Scientist: The target is a PIN domain-containing protein from Bacteroidota: MGKSYLIDTNVFTKYIQGELSEKGDELLDNIFNTFSCKISVITRIELLSWNTNPTTLSLIEEFINISEEFGLTEDVIGKTSEIRRNLKVRLPDAVIAATAFVNDLILISDNDSDFGKIPSLRYINPTKLK

The starting binder is a nanobody: EVQLVESGGGVVQPGGSLRLSCAASGFNFLMGTISWVRQAPGKGPEWVSSISGPGDVTLYADSVKGRFTISRDNSKNTLYLQMNSLRPEDTALYYCARDAFSLDPGDPGGRYRHSSQGTLVTVSS

The predicted pose of the binder on its target:
């Protein structure tokens, strides 16, 4: 019985780069220890697009492997379109927010400016946890 | 709480061998790149070796390549450094560290998220 979290690309990269708060690191460590992490297909695309070193690529592959991935289902597409009709949110962020809504997930993201404008979206910014 | 506890240091003669261990807890061991770092007397820290979380990528400083072997046992959450053909210049305090962003070979400027206290290795006749 664990919570499910949708983790975005920037949070993962900041986690491996040591740019989260101490409490943010603890949250991510717990999520990985309990295998409760989810990702959007957008996140997989962004991570695989990252031109980086072999140890980071190894971690990316393991992160993707342990995560449950959510695609562009009809429900996600519909919710994405609704968000975009009502708010000025970039398409990738709207997909991520819609994925969290449709699948009842808590979004883990550092992008307060985009996600803060979306009403009723549950999210945690792990760079600011105290 | 993340903890790294190392052991296995001691005094050996040149040409000898030692095996260092580092027990880890408090994070997903598969999601952690862990490194061995050493600090010789009067010198700054020197990166020695790193291993990716899954263990499929291993990296070594040129000064130890061919002599040292890093490995991990994920069932025990334990990292090892097998040090063979030891030389007097390998004398140092050895510690293990969880990398925060130094994920590239030859980038010693990375900051370590957590580190152990260190175990002394002395190579002298």
């Amino acid at each position: 019985m664990g919570k499910s979290y949708l983790i975005d690309t920037n949070v993962f990269t900041k986690y491996i780069q040591g740019e989260l708060s101490e409490k943010g690191d603890e949250l991510l460590d717990n999520i990985f220890n309990t295998f409760s992490c989810k990702i959007s297909v957008i996140t997989r695309i962004e991570l695989l697009s990252w031109n980086t070193n072999p140890t980071t690529l190894s971690l990316i592959e393991e992160f993707i492997n342990i995560s449950e991935e959510f695609g562009l289902t009809e429900d996600v597409i519909g919710k994405t379109s609704e968000i975009r009709r009502n708010l000025k949110v970039r398409l990738p962020d709207a997909v991520i927010a819609a994925t969290a809504f449709v699948n009842d997930l808590i979004l883990i993201s550092d992008n307060d400016s985009d996600f803060g404008k979306i009403p009723s979206l549950r999210y945690i910014n792990p760079t600011k946890l105290k | 709480e993340v903890q790294l506890v190392e052991s296995g240091g001691g005094v050996v003669q040149p040409g000898g061998s030692l095996r260092l261990s580092c027990a880890a807890s408090g994070f997903n061991f598969l999601m952690g790149t862990i490194s061995w770092v050493r600090q010789a007397p009067g010198k700054g820290p020197e990166w020695v070796s790193s291993i990716s979380g899954p263990g499929d990528v291993t990296l070594y400083a040129d000064s130890v390549k061919g002599r040292f072997t890093i490995s991990r046992d994920n069932s025990k959450n334990t990292l090892y450094l097998q040090m063979n053909s030891l030389r007097p210049e390998d004398t140092a305090l050895y510690y293990c560290a969880r990398d925060a962003f130094s994920l590239d070979p030859g980038d010693p400027g990375g900051r370590y998220r957590h580190s152990s206290q260190g175990t002394l290795v002395t190579v002298s006749s």

Where do they meet?

Colleague: On a mostly helical surface. Numbering each chain sequentially, without an antibody scheme, binder M31 rests against target F12, F32, E62, F63 and I66. The binder's CDR2 loop covers target T55 and S58, while its R98 and R113 pair with target D29 and D25. These structures and all the outcomes are predictions, so experiments could disagree.

Scientist: What does the first round's mutation, F101→M in CDR3, do?

Colleague: It is predicted to be tolerated, with no real change, so the start remains our baseline. Phenylalanine lies against target Q17, whereas methionine meets target T55 and makes a backbone hydrogen bond with I16. Other contacts appear, including binder L103 against target Q17, without a net benefit.

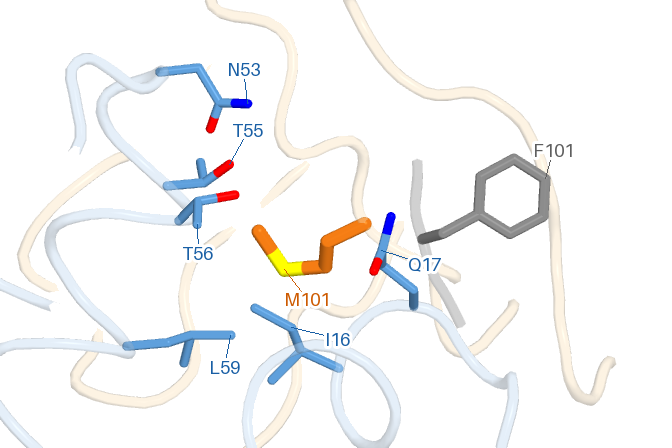
F101→M is shown with the old side chain gray, the new one orange, and target residues including I16, Q17 and T55 blue. In every panel, a dashed line is a polar contact in that particular model; some don't hold up in repeat predictions, and the text doesn't count them.

Scientist: And R113→H, further along CDR3?

Colleague: That is predicted to be damaging. Arginine forms a salt bridge with target D25 and hydrogen-bonds to the Y15 backbone. With histidine there is no reliable pose, plausibly because it is shorter and mostly uncharged.

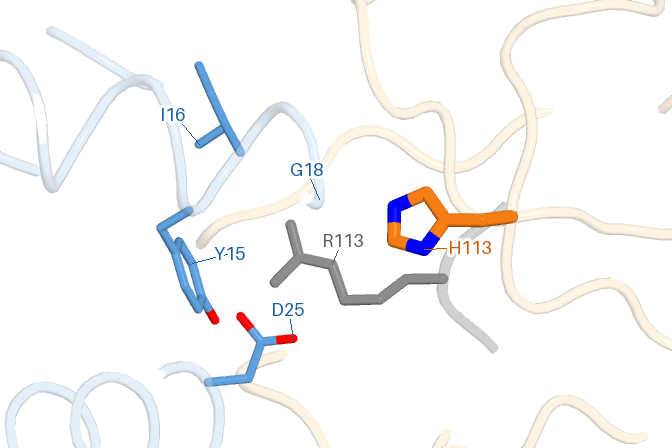
R113→H is shown beside target Y15, G18 and D25.

Scientist: What about G26→A, where CDR1 begins?

Colleague: The prediction is that it is severely damaging. Glycine only grazes target D29 and N33, yet the alanine variant cannot be placed with confidence. Those faint contacts don't explain the loss.

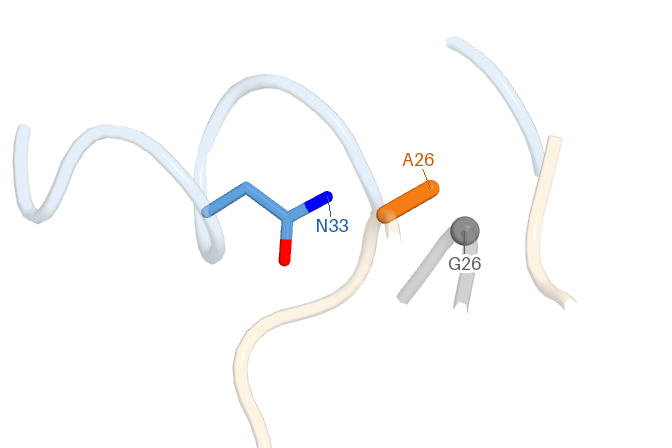
G26→A is shown near target N33.

Scientist: How does V57→S in CDR2 fare?

Colleague: It is predicted to be damaging. Valine sits against target P54 and T55, and serine leaves the binding pose uncertain. A small polar group probably covers that surface poorly.

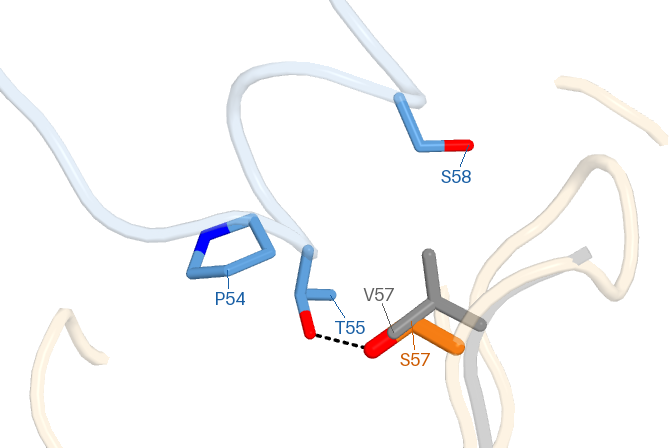
V57→S is shown with target P54, T55 and S58.

Scientist: And N28→S in CDR1?

Colleague: This mutation is predicted to be advantageous and enters the baseline. Asparagine hydrogen-bonds to the backbone of target F32 and, through its own backbone, to N33. Serine stays against F32, but its backbone bonds to target D29. CDR3 gains packing on target T13, Q17 and T55, while binder M31 loses target F12 and I66, suggesting that the smaller residue lets the nanobody resettle.

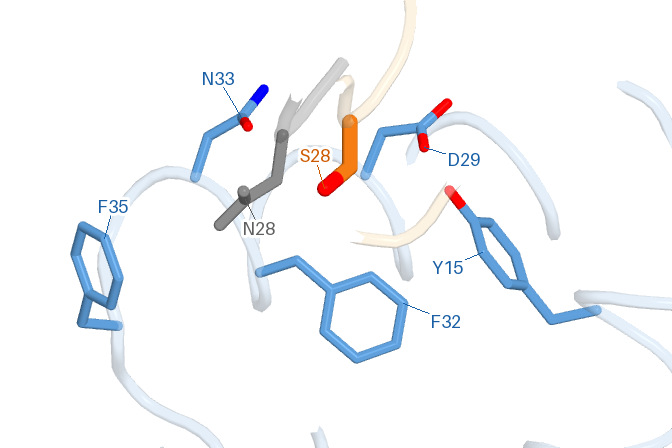
N28→S is shown among target D29, F32 and N33.

Scientist: On that baseline, what does G26→H do?

Colleague: Histidine is predicted to be damaging. Like glycine, it merely brushes target D29, and binder F101 even gains contact with target I16, so the cause is unclear.

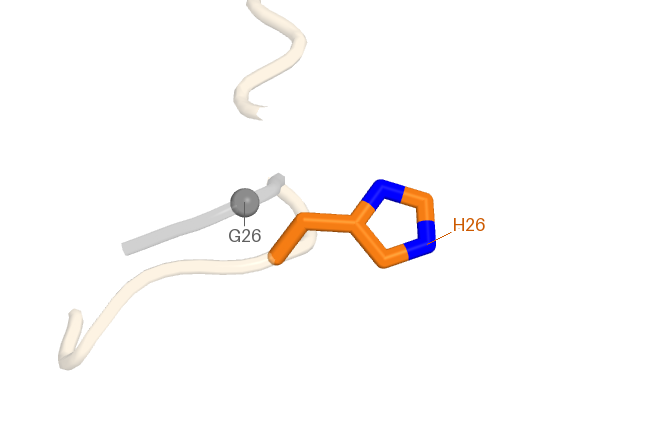
G26→H is shown with no target residue close enough to draw.

Scientist: How about P105→E in CDR3?

Colleague: It is predicted to be tolerated, leaving the baseline unchanged. Proline rests on target N51 and T52, while glutamate finds no lasting partner, so that packing seems dispensable.

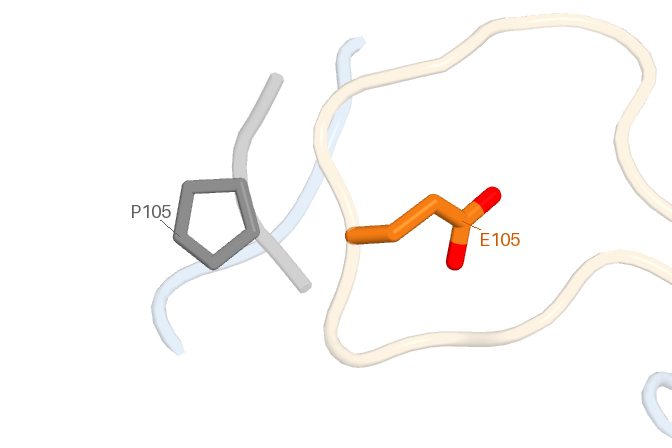
P105→E is shown with the old binder overlaid on the new pose and no target residue nearby.

Scientist: And P105→V?

Colleague: Valine is also predicted to be tolerated without benefit, so proline stays. The same packing disappears, along with binder R98's hydrogen bond to target Y15 and CDR3 contacts with target Q17 and T55. The contacts don't reveal why this costs so little.

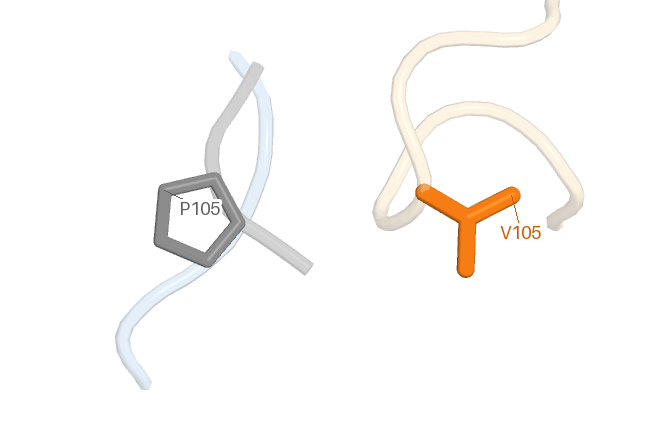
P105→V is shown with the old binder laid onto the new pose and no target residue in range.

Scientist: What happens with G32→S in CDR1?

Colleague: It is predicted to be strongly advantageous and joins S28 in the baseline. Both glycine and serine only skim target L59, and binder P105 loses target T52, so contacts don't account for the gain. Serine might steady the loop, being less flexible than glycine.

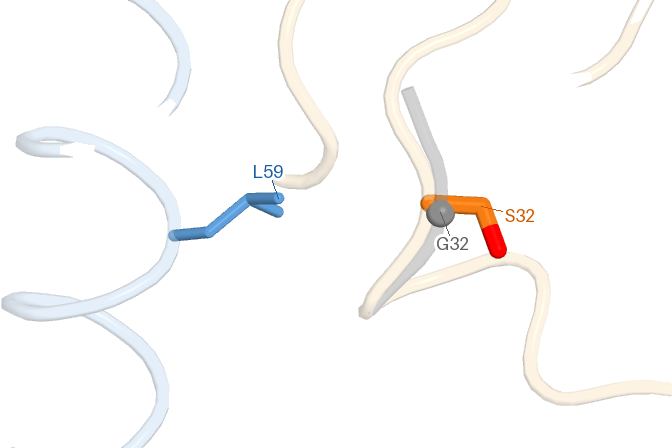
G32→S is shown next to target L59.

Scientist: What does a round with G26→N give?

Colleague: Asparagine is predicted to be tolerated, with no advantage, so glycine remains. Either residue scarcely reaches target D29. Glycine is apparently not essential, although alanine, histidine and asparagine each face a different baseline.

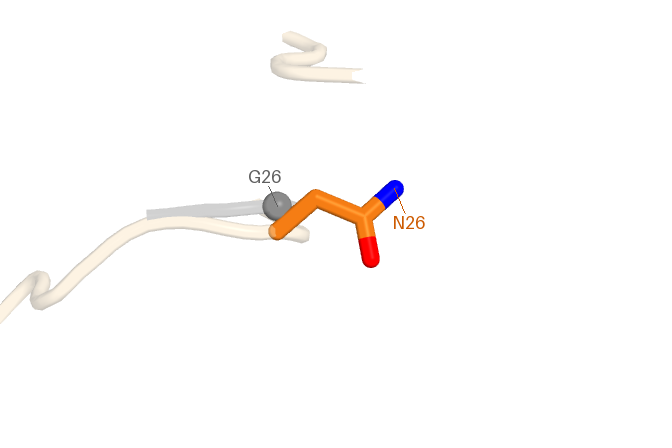
G26→N is shown without target residues, none being close enough.

Scientist: And its neighbour, F27→K?

Colleague: That is predicted to be highly damaging. Phenylalanine hardly meets target D29 and N33, whereas lysine lies against N33 and bonds to it through the backbone. However, binder S28 and R113 lose their hydrogen bonds to target D29 and Y15, and binder E1 approaches the like-charged target E22. The aromatic ring may support CDR1's shape.

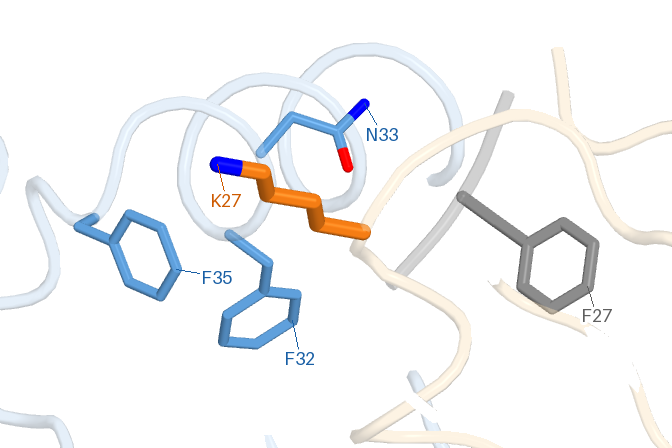
F27→K is shown near target F32, N33 and F35, with the old binder overlaid on the new pose.

Scientist: How does S52→L in CDR2 turn out?

Colleague: Leucine is predicted to be very damaging. Serine fits against target T55 and hydrogen-bonds to S58, while the variant has no dependable pose. Leucine lacks the hydroxyl and probably crowds the helix.

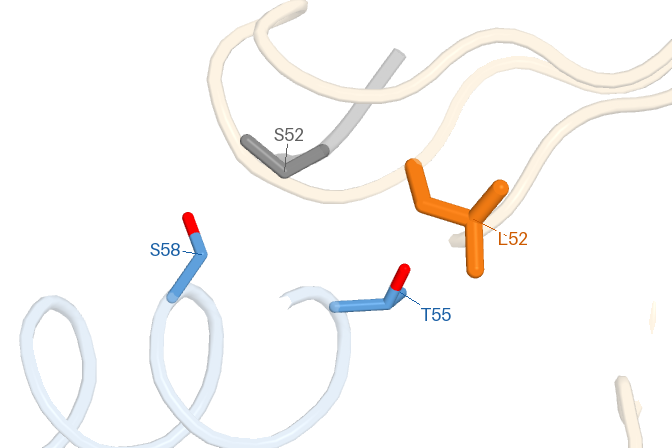
S52→L is shown facing target T55 and S58.

Scientist: What about L103→F in CDR3?

Colleague: It is predicted to be tolerated but no better, so leucine stays. Leucine contacts target T13 and W50, with a backbone hydrogen bond to T52. Phenylalanine holds none of these, though new packing between binder L30 and target F35 may compensate.

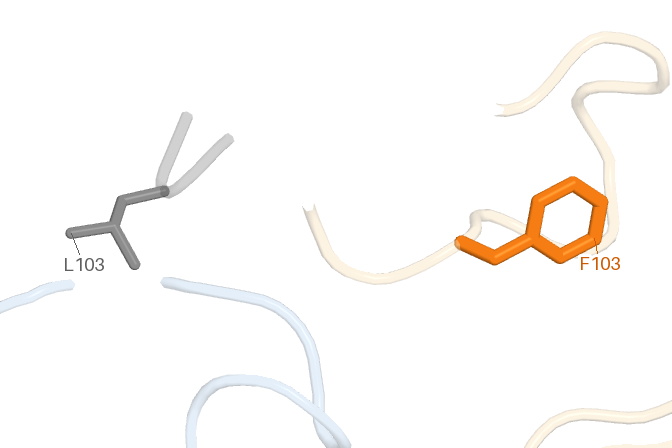
L103→F is shown with the old binder superimposed on the new pose and no target residue nearby.

Scientist: Back in CDR2, what does V57→L do?

Colleague: The mutation is predicted to be damaging. Valine now touches target P54, T55 and S58. Leucine loses S58, and binder S52 loses target T55. Together with the serine result, this suggests that both size and nonpolar character matter.

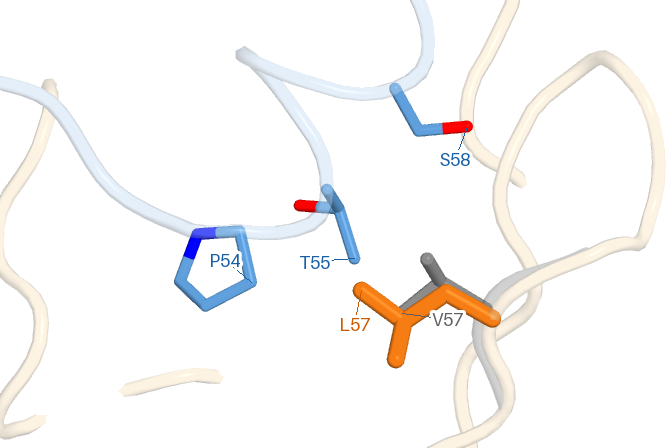
V57→L is shown against target P54, T55 and S58.

Scientist: And F101→E in CDR3?

Colleague: Glutamate is predicted to be strongly advantageous and is carried forward. In this baseline, phenylalanine makes only glancing contacts. Glutamate nestles against target I16, T55 and L59, hydrogen-bonds to T55 and T56, including the T56 backbone, and forms a backbone-to-backbone bond with I16. Binder S102 gains backbone bonds to target T52 and T56, and binder M31 regains target F12. Methionine reaches I16 and T55 without benefit on the starting baseline, so the carboxylate's hydrogen bonds probably make the difference.

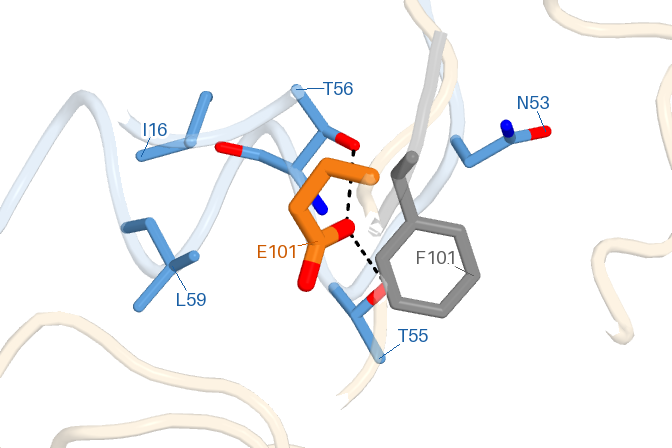
F101→E is shown among target I16, T55, T56 and L59.

Scientist: What about the binder's P54→L in CDR2?

Colleague: It is predicted to be damaging. Proline lies across target S58 and E62. Leucine keeps only E62, and binder L30 loses target I66. Proline's compact, rigid ring may hold the turn against the helix.

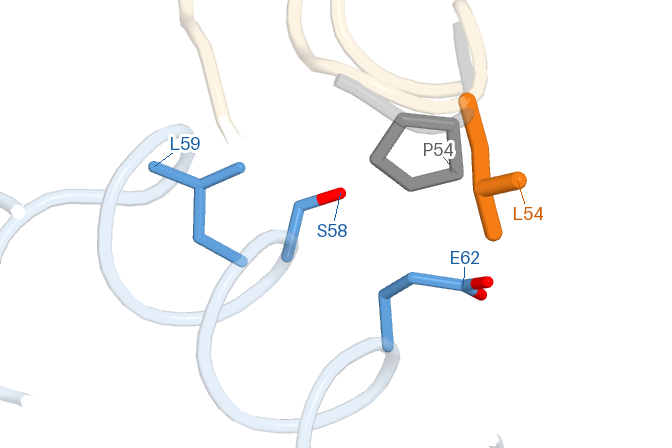
Binder P54→L is shown beside target S58, L59 and E62.

Scientist: Which design ranks highest overall?

Colleague: The one combining N28→S, G32→S and F101→E, which has a confidently modelled interface and is predicted to be far better than the start: EVQLVESGGGVVQPGGSLRLSCAASGFSFLMSTISWVRQAPGKGPEWVSSISGPGDVTLYADSVKGRFTISRDNSKNTLYLQMNSLRPEDTALYYCARDAESLDPGDPGGRYRHSSQGTLVTVSS

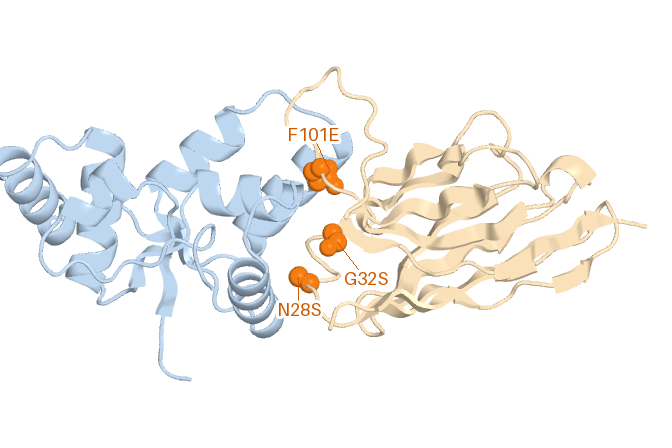
The whole final complex is shown with the target pale blue, the binder pale orange, and side chains differing from the start as orange spheres.

Scientist: So what does this target want from a binder?

Colleague: The predictions favor glutamate at binder position 101, accepting hydrogen bonds from target T55 and T56, and arginine at 113, reaching target D25. Along the target helix from P54 to E62, they favor compact binder residues: serine at 52, proline at 54 and valine at 57. In CDR1 they prefer serines at 28 and 32 and phenylalanine at 27. Binder L30 and M31 cover the hydrophobic patch, though no mutation tests them, while positions 103 and 105 appear more forgiving.

They argue against leucine at 52, 54 or 57, serine at 57, lysine at 27, histidine at 113, and alanine or histidine at 26. Even residues that hardly reach the target deserve care, since those at 26, 27 and 32 can shift predicted binding greatly.